# Fitting a nanobody to a bacterial DUF1436 protein

How does a binder grip a surface where oily side chains lie beside charged ones? This site on a bacterial DUF1436 family protein poses that problem: burying nonpolar surface pays, but burying a charge without a partner costs.

Target: MYNDKDLVQLYFRKDRDILIIGSRTWDGPYKTCGFPTIVPYTTSNEILGKLIVDHFSRVDSFTSKDENANFFKELKGMSSWRKFAQAVGLICVWKTHHEYEMIYNVRNSDNSFSPDGKHCSHLSICSSEELIGAKAKELMGLQQEDTKSM

Starting nanobody: DVQLVESGGGLVQAGGSLRVSCAASGRTFSIYATGWFRQAPGKEREFVAAINWSDDSTYYADSVKGRFTISRDSAKNTVYLQMNSLKPEDTAVYYCAAARFTIIDLKDDDEYYRYWGQGTQVTVSS

The predicted pose of the binder on its target:
Amino acid sequence: MYNDKDLVQLYFRKDRDILIIGSRTWDGPYKTCGFPTIVPYTTSNEILGKLIVDHFSRVDSFTSKDENANFFKELKGMSSWRKFAQAVGLICVWKTHHEYEMIYNVRNSDNSFSPDGKHCSHLSICSSEELIGAKAKELMGLQQEDTKSM
Amino acid sequence: DVQLVESGGGLVQAGGSLRVSCAASGRTFSIYATGWFRQAPGKEREFVAAINWSDDSTYYADSVKGRFTISRDSAKNTVYLQMNSLKPEDTAVYYCAAARFTIIDLKDDDEYYRYWGQGTQVTVSS
């Protein structure tokens, strides 16, 4: 039985880029699927929101053949999950029939991500693409700047 | 994986024309974009042109706009760069590069191209 929530993940590097990828589950953990979209971190709220909505539209068509666990390796120098996870922040965007729920995540010492327990946004499913993008960017702004080079 | 091989470089007089080619092989069905970059001696690598494989839309650096044309032959998995009105400052090694990500507003950044050819030398004499 499928989970009744859809997931789009936003992996971001402040002042650089945002990587957008959909995820689906069939009978276990959520799995990243398909090919991601990458935009500048400075992309407009409207464009970011449109891309989030477009990626949710793709999720409905995915089967297990669309799993792409290694999506991050298409970025230069990202040879492992550890290296990628240490470079990025994460916003999880959950979609139900009624809302988008956006959750700010923190990186754990094992390079997994977990909700921070404090920062999320809830948006009506009827929200404009501009509002969707704006709220995602607001949550990304919570990340403390890491001054070390990547 | 995807392999890219450039060809067609050479020596040409200023004002002349040259066409370079980039042949793709391997898992080519997943290519989103092909770009051309160039590097002159002692200079940073710079973007020249890119083409999307889905709709053949094109993007050019300002320095080559109106003189260079990027195109694609989907039957041969080959991308071309037609270079007209060549100037000595166009002298460089020309590299083709390919990306599988959908890249928006970042096509001029070589970081987002994972697959690279070995380059072909273009020399424009005065």
């Amino acid at each position: 039985m499928y989970n009744d929530k859809d997931l789009v993940q936003l992996y971001f590097r402040k002042d650089r880029d945002i990587l957008i990828i959909g995820s689906r589950t069939w009978d276990g953990p959520y799995k990243t699927c398909g090919f991601p979209t990458i935009v500048p971190y400075t992309t407009s709220n409207e464009i970011l929101g449109k891309l989030i909505v477009d990626h949710f539209s793709r999720v409905d068509s995915f089967t297990s053949k669309d799993e792409n666990a290694n999506f991050f390796k298409e970025l230069k120098g990202m040879s492992s999950w550890r290296k990628f996870a240490q470079a990025v922040g994460l916003i999880c965007v959950w979609k139900t029939h009624h809302e988008y729920e956006m959750i700010y995540n923190v990186r754990n010492s094992d390079n997994s991500f977990s909700p921070d327990g404090k920062h999320c946004s809830h948006l009506s499913i009827c929200s404009s693409e501009e509002l969707i993008g704006a709220k995602a960017k607001e949550l990304m702004g919570l990340q403390q700047e890491d001054t070390k080079s990547m | 994986d995807v392999q890219l091989v450039e060809s067609g470089g050479g020596l040409v007089q200023a004002g002349g024309s040259l066409r370079v080619s980039c042949a793709a092989s391997g898992r080519t069905f997943s290519i989103y974009a092909t770009g051309w970059f160039r590097q002159a001696p002692g200079k940073e690598r710079e973007f020249v042109a890119a083409i999307n494989w889905s709709d053949d839309s094109t993007y050019y650096a300002d320095s080559v706009k109106g003189r260079f044309t990027i195109s694609r032959d989907s039957a041969k998995n080959t991308v071309y760069l037609q270079m007209n009105s060549l100037k000595p400052e166009d002298t460089a090694v020309y590299y083709c590069a390919a990306a599988r990500f959908t890249i928006i507003d970042l096509k001029d950044d070589d970081e987002y191209y994972r697959y690279w050819g070995q380059g072909t030398q273009v020399t424009v004499s005065s």

Structures and binding outcomes alike are predictions from modeling, not measurements. Numbering is sequential along each chain, with no antibody scheme. Every swap is in the nanobody, and each mutant is built on and compared with the best design so far.

## 1. Y32Q/W53S

Neither Tyr32 in CDR1 nor Trp53 in CDR2 steadily touches the target. What happens to binding in the Y32Q/W53S mutant?

It is predicted to go up, and both swaps are kept. Gln32 now rests against target Phe35, while Ser53 makes no steady contact. The added packing may help, but the swaps share the credit.

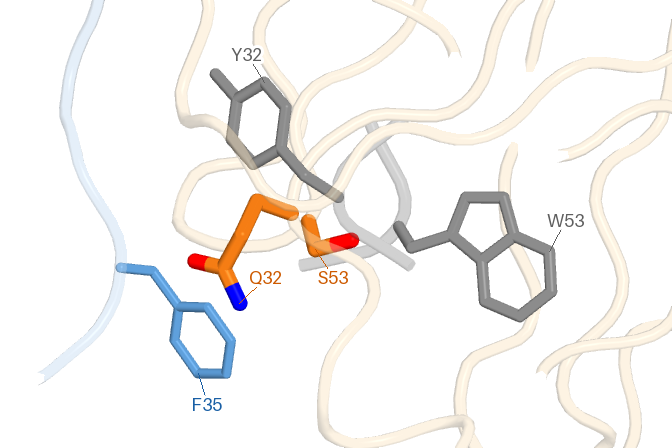
Y32Q/W53S near target Phe35, with old side chains gray, new ones orange and target residues blue. Dashes in these pictures mark polar contacts in a single prediction; only those that persist from model to model count as bonds in the text.

## 2. F101V/I104L

In CDR3, Phe101 touches target Pro36, Ile38, Glu74 and Leu75. Ile104 lies against target Thr37, Val39 and Leu51, with a backbone hydrogen bond to Ile38. How would you describe the impact of F101V/I104L on binding?

Negative, the prediction says. Leu104 keeps the same partners, but Val101 misses Leu75, and binder Tyr115 loses its hydrogen bond to target Glu74. Either altered shape could fit less snugly.

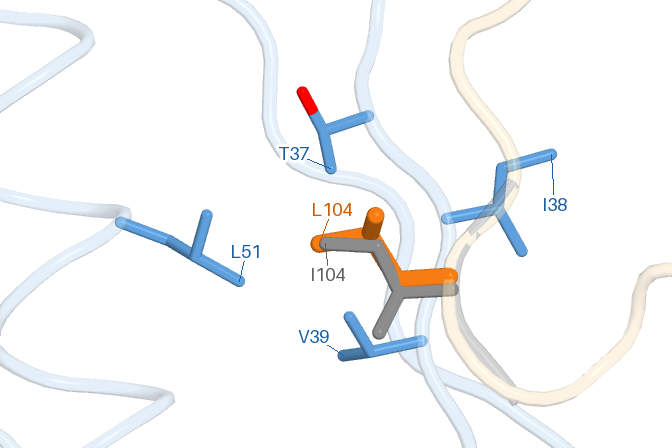
I104L beside target Thr37, Ile38, Val39 and Leu51.

## 3. T102S

Thr102 in CDR3 rests on target Thr37 and forms backbone hydrogen bonds with Pro36 and Ile38. Does T102S hold the target more firmly?

No, less firmly, as modeled. Ser102 retains those contacts, so they don't explain the drop. Perhaps the missing methyl group improved packing or favored an extended backbone.

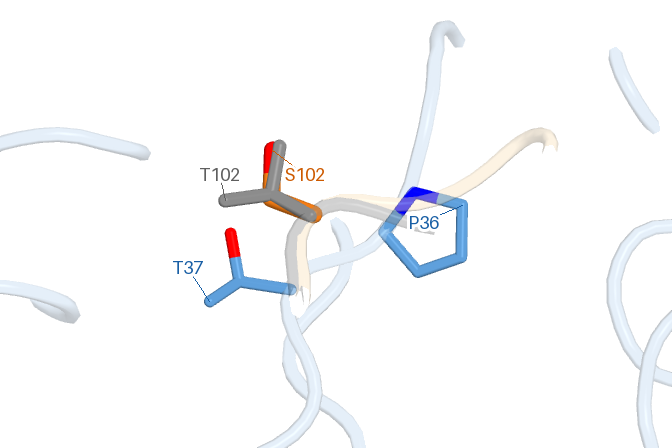
T102S beside target Pro36 and Thr37.

## 4. I104A

Ile104 bonds to the backbone of target Ile38 and nestles against Thr37, Val39 and Leu51. Would I104A count as affinity maturation?

No, predicted affinity erodes sharply. Ala104 only grazes the target, the backbone bond disappears, and binder Arg114 and Tyr115 lose hold of target Glu74. A large nonpolar side chain here probably anchors the whole loop.

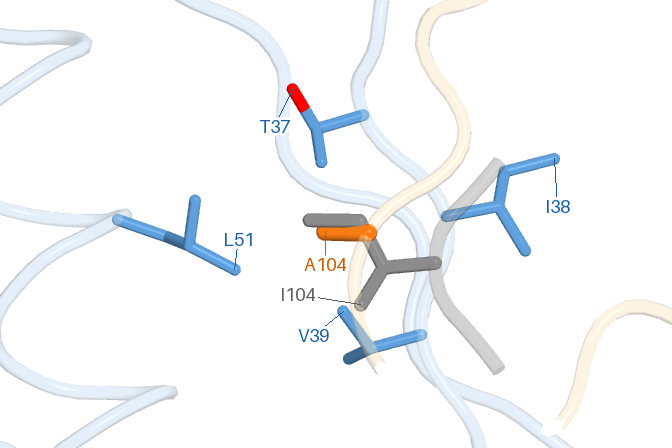
I104A beside target Thr37, Ile38, Val39 and Leu51.

## 5. F29Y/R114E

Phe29 in CDR1 brushes target Phe35. Arg114 in CDR3 forms a salt bridge with target Glu74 and a hydrogen bond to the Lys73 backbone. True or false: F29Y/R114E changes binding very little.

False; predicted binding deteriorates greatly, and the model cannot place the nanobody reliably. Repulsion between the new glutamate and Glu74 is plausible, though Tyr29 may contribute.

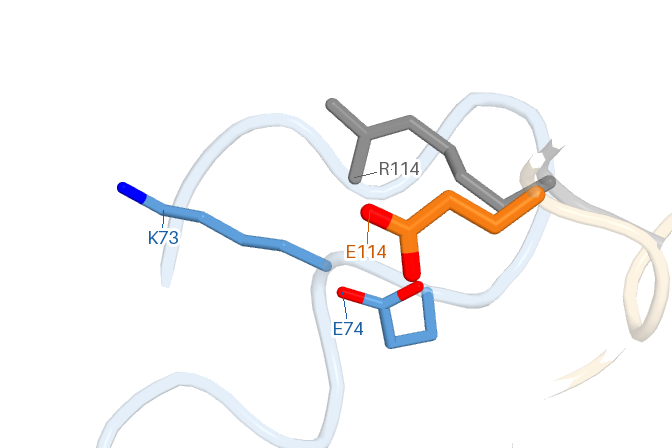
R114E, overlaid on the earlier design's pose, beside target Lys73 and Glu74.

## 6. F101G/L106F

Phe101 covers target Pro36, Ile38, Glu74 and Leu75, while Leu106, also in CDR3, meets Ile38, Val39 and Pro40. Does F101G/L106F make the nanobody stick better?

No, modeled binding is much worse. Gly101 scarcely touches the target, while Phe106 keeps leucine's partners and adds Asp17. Target Glu74 gains a backbone hydrogen bond from binder Arg100 but loses its bond to Tyr115. Glycine likely leaves a gap and loosens the loop, although the ring at 106 could also hurt.

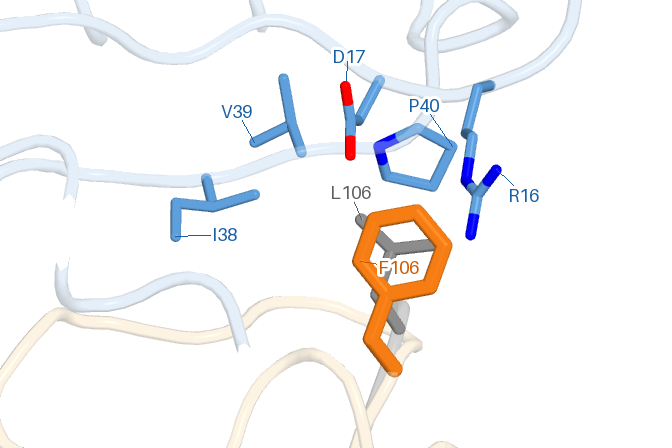
L106F beside target Arg16, Asp17, Ile38, Val39 and Pro40.

## 7. S30F/L106W

Ser30 in CDR1 touches target Phe35, and Leu106 lies across Ile38, Val39 and Pro40. What happens to binding with S30F/L106W?

It is expected to fall steeply, and no dependable binding arrangement emerges. Both swaps add bulk where the chains already meet, so crowding at either position is possible.

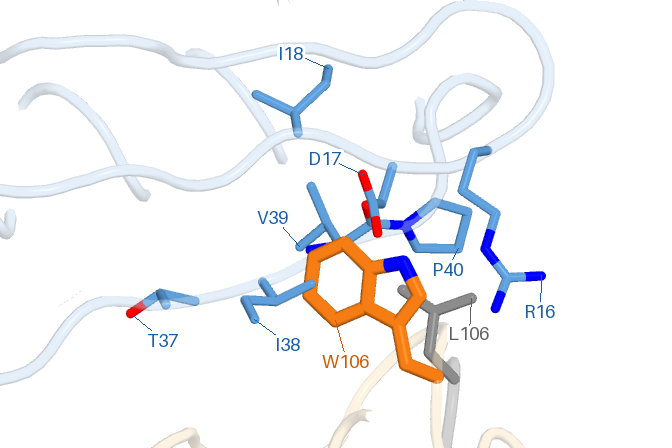
L106W, overlaid on the earlier design's pose, near target Asp17, Ile38, Val39 and Pro40.

## 8. Y112F

Tyr112 in CDR3 sits against target Asp17, Ile38 and Leu75 and hydrogen-bonds to Asp17. What is the impact of Y112F?

Strongly negative, by prediction. Phe112 still meets Ile38 and Leu75 but loses Asp17. Only a hydroxyl has gone, which suggests that the aspartate needs this polar partner.

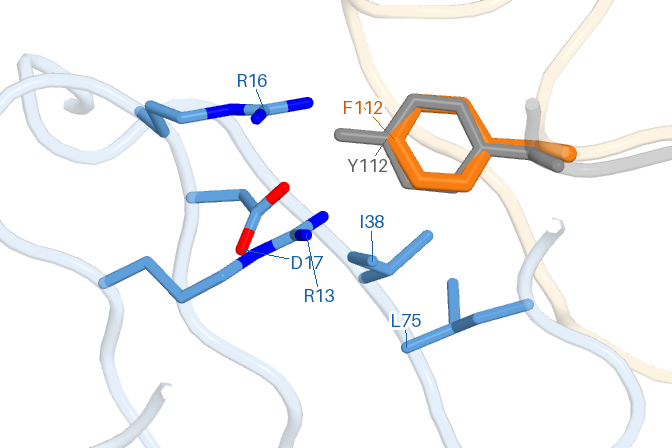
Y112F beside target Asp17, Ile38 and Leu75.

## 9. D105E/Y112F

Asp105 in CDR3 leans on target Pro40, while Tyr112 links Asp17 with Ile38 and Leu75. Does D105E/Y112F give a firmer hold?

No, the computed hold is far weaker, and the nanobody's placement is uncertain. Losing the hydroxyl could suffice, so this says little about the longer acid at 105 except that it offers no rescue.

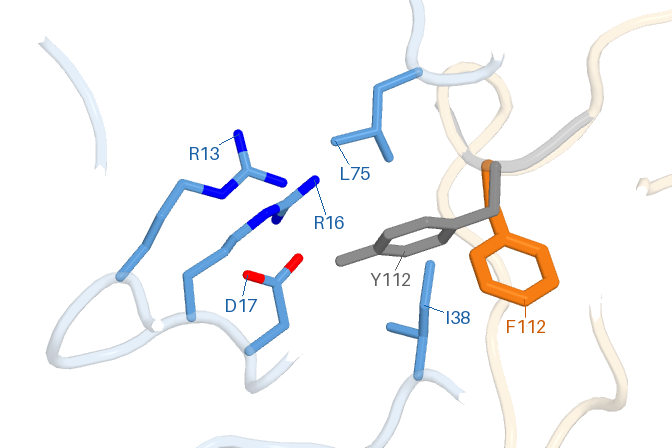
Y112F, overlaid on the earlier design's pose, beside target Asp17, Ile38 and Leu75.

## 10. F101Y/R114Q

Phe101 contacts target Pro36, Ile38, Glu74 and Leu75, and Arg114 engages Glu74 and the Lys73 backbone. Would F101Y/R114Q mature affinity?

No, predicted affinity drops heavily, with no trustworthy model of the complex. Tyrosine may push a hydroxyl into oily surroundings, and glutamine removes a positive charge beside Glu74. Either could be responsible.

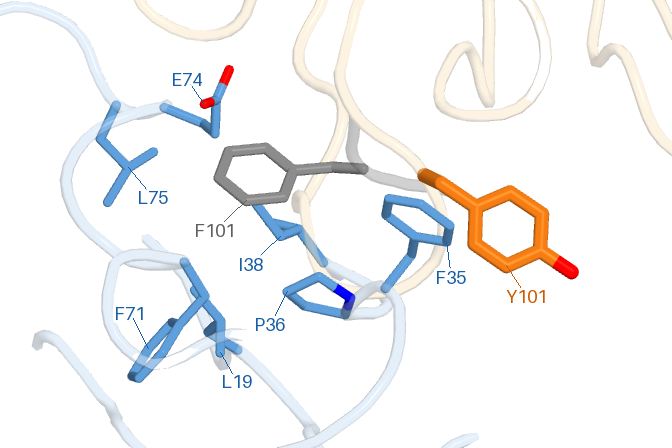
F101Y, overlaid on the earlier design's pose, near target Pro36, Ile38, Glu74 and Leu75.

## 11. I104V/Y115K

Ile104 contacts target Thr37, Ile38, Val39 and Leu51, while Tyr115 in CDR3 hydrogen-bonds to Glu74. True or false: I104V/Y115K leaves binding about the same.

False; modeled binding deteriorates. Val104 keeps the backbone bond and meets Val39 and Leu51 but loses Thr37. Lys115 finds no steady partner, despite being opposite in charge to Glu74. Reduced packing and the lost hydrogen bond may both matter.

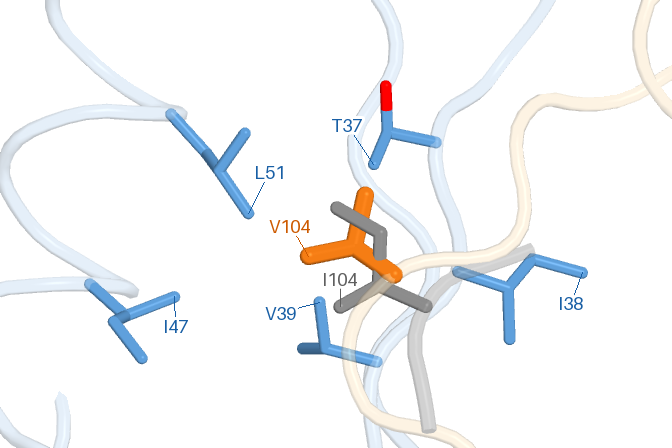
I104V beside target Thr37, Ile38, Val39 and Leu51.

## 12. R100K

Arg100 in CDR3 lies against target Glu74 and forms a salt bridge with it. Does R100K help the nanobody stick?

Yes, predicted binding improves, and the swap is carried forward. Lys100 preserves both interactions, and binder Tyr115 now also presses against Glu74. Binder Asp1 comes near that like charge too, evidently at a tolerable cost. Lysine's slimmer tip may let its neighbors settle closer.

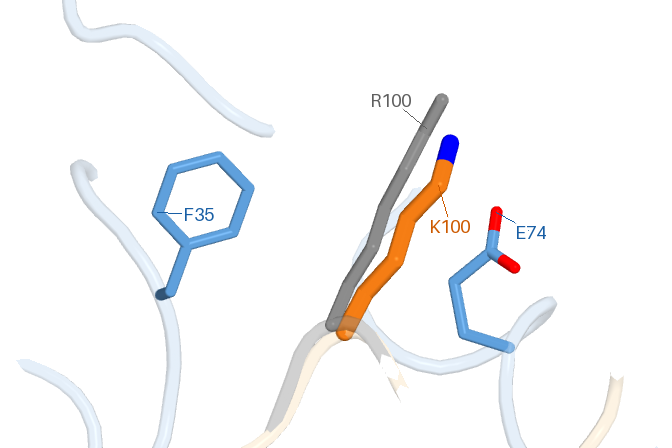
R100K beside target Phe35 and Glu74.

## 13. Y112F/R114Y

Tyr112 bonds to target Asp17 and touches Ile38 and Leu75, while Arg114 rests on Glu74 and bonds to the Lys73 backbone. What happens to binding with Y112F/R114Y?

It is predicted to plunge. Both rings still contact the target, but both hydrogen bonds vanish, and binder Phe29 leaves target Phe35. Packing apparently cannot replace the polar links, though Y112F alone might explain the fall.

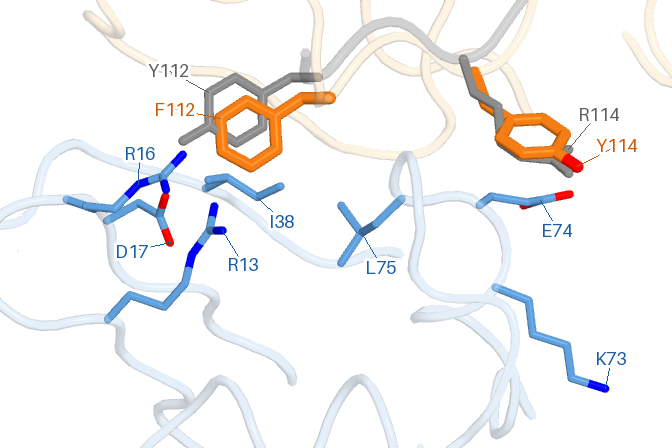
Y112F/R114Y beside target Asp17, Ile38, Lys73, Glu74 and Leu75.

## 14. F101L/T102I

Phe101 touches target Pro36, Ile38, Glu74 and Leu75, and Thr102 lies on Thr37 with backbone bonds to Pro36 and Ile38. How would you describe the impact of F101L/T102I?

Positive, as computed, and both swaps stay. Leu101 gives up only Leu75, Ile102 keeps threonine's contacts, and binder Ile103 now reaches target Ile38. Binder Asp1 moves away from target Glu74, while Ile104 loses Thr37 and Arg114 its bond to Lys73. A more nonpolar, branched residue at 102 may suit the target strand, consistent with serine's poorer showing, but neither swap is tested alone.

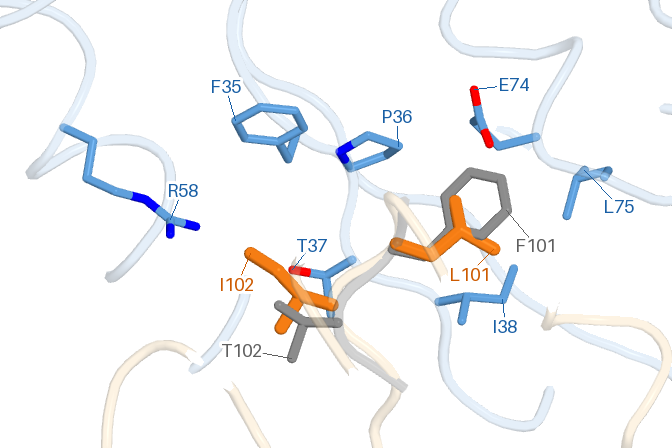
F101L/T102I beside target Pro36, Thr37, Ile38, Glu74 and Leu75.

## 15. L101F/D105P

Leu101 meets target Pro36, Ile38 and Glu74, and Asp105 touches Pro40. Does L101F/D105P bind more firmly?

No, far less firmly, in the prediction. Phe101 regains Leu75, but Pro105 has no steady contact, and binder Leu106 slips off target Ile38 and Val39. Since earlier designs accommodate Phe101, proline distorting the loop is the likelier cause.

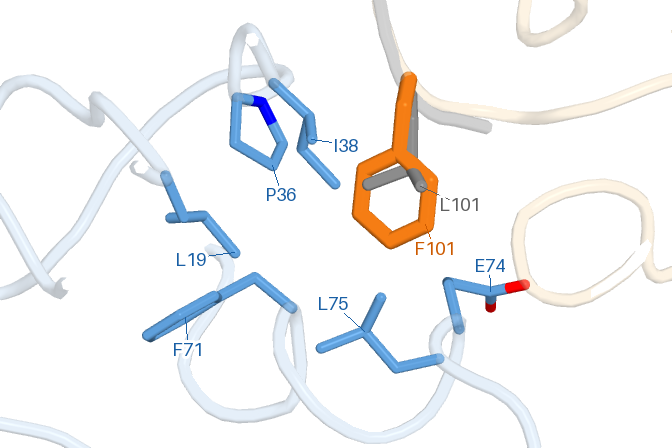
L101F beside target Pro36, Ile38, Glu74 and Leu75.

## What does this target want from a binder?

The best design overall combines Y32Q/W53S, R100K and F101L/T102I. It has a confidently modeled interface and is predicted to bind far better than the start.

Final nanobody: DVQLVESGGGLVQAGGSLRVSCAASGRTFSIQATGWFRQAPGKEREFVAAINSSDDSTYYADSVKGRFTISRDSAKNTVYLQMNSLKPEDTAVYYCAAAKLIIIDLKDDDEYYRYWGQGTQVTVSS

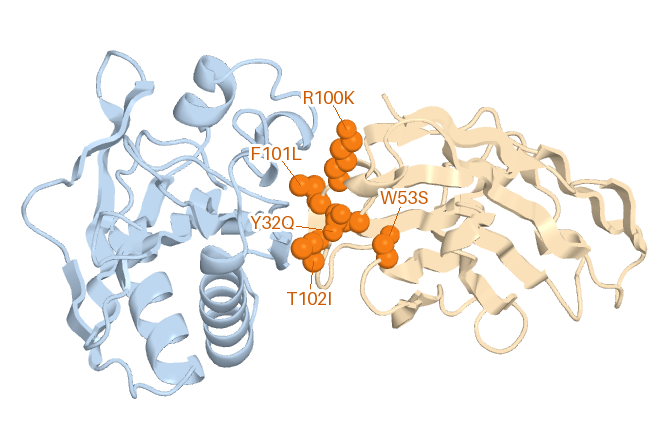
The final complex, with the target pale blue, the nanobody pale orange and the changed side chains as orange spheres.

The predictions favor a CDR3 whose backbone, at 102 and 104, pairs with target Pro36 and Ile38. Medium-sized nonpolar side chains cover this stretch: binder Leu101, Ile102, Ile103, Leu106 and notably Ile104, which reaches target Val39 and Leu51.

Around that core, they favor well-placed polar partners. Binder Tyr112 offers its hydroxyl to target Asp17, while Lys100, Arg114 and Tyr115 gather around target Glu74. In CDR1, the modest side chains of Ser30 and Gln32 meet target Phe35.

The clearest predicted hazards are alanine at 104, serine at 102 and removing the hydroxyl at 112. Paired swaps argue less firmly against glycine, valine or tyrosine at 101, proline at 105, large rings at 30 or 106, and giving up Arg114 or Tyr115.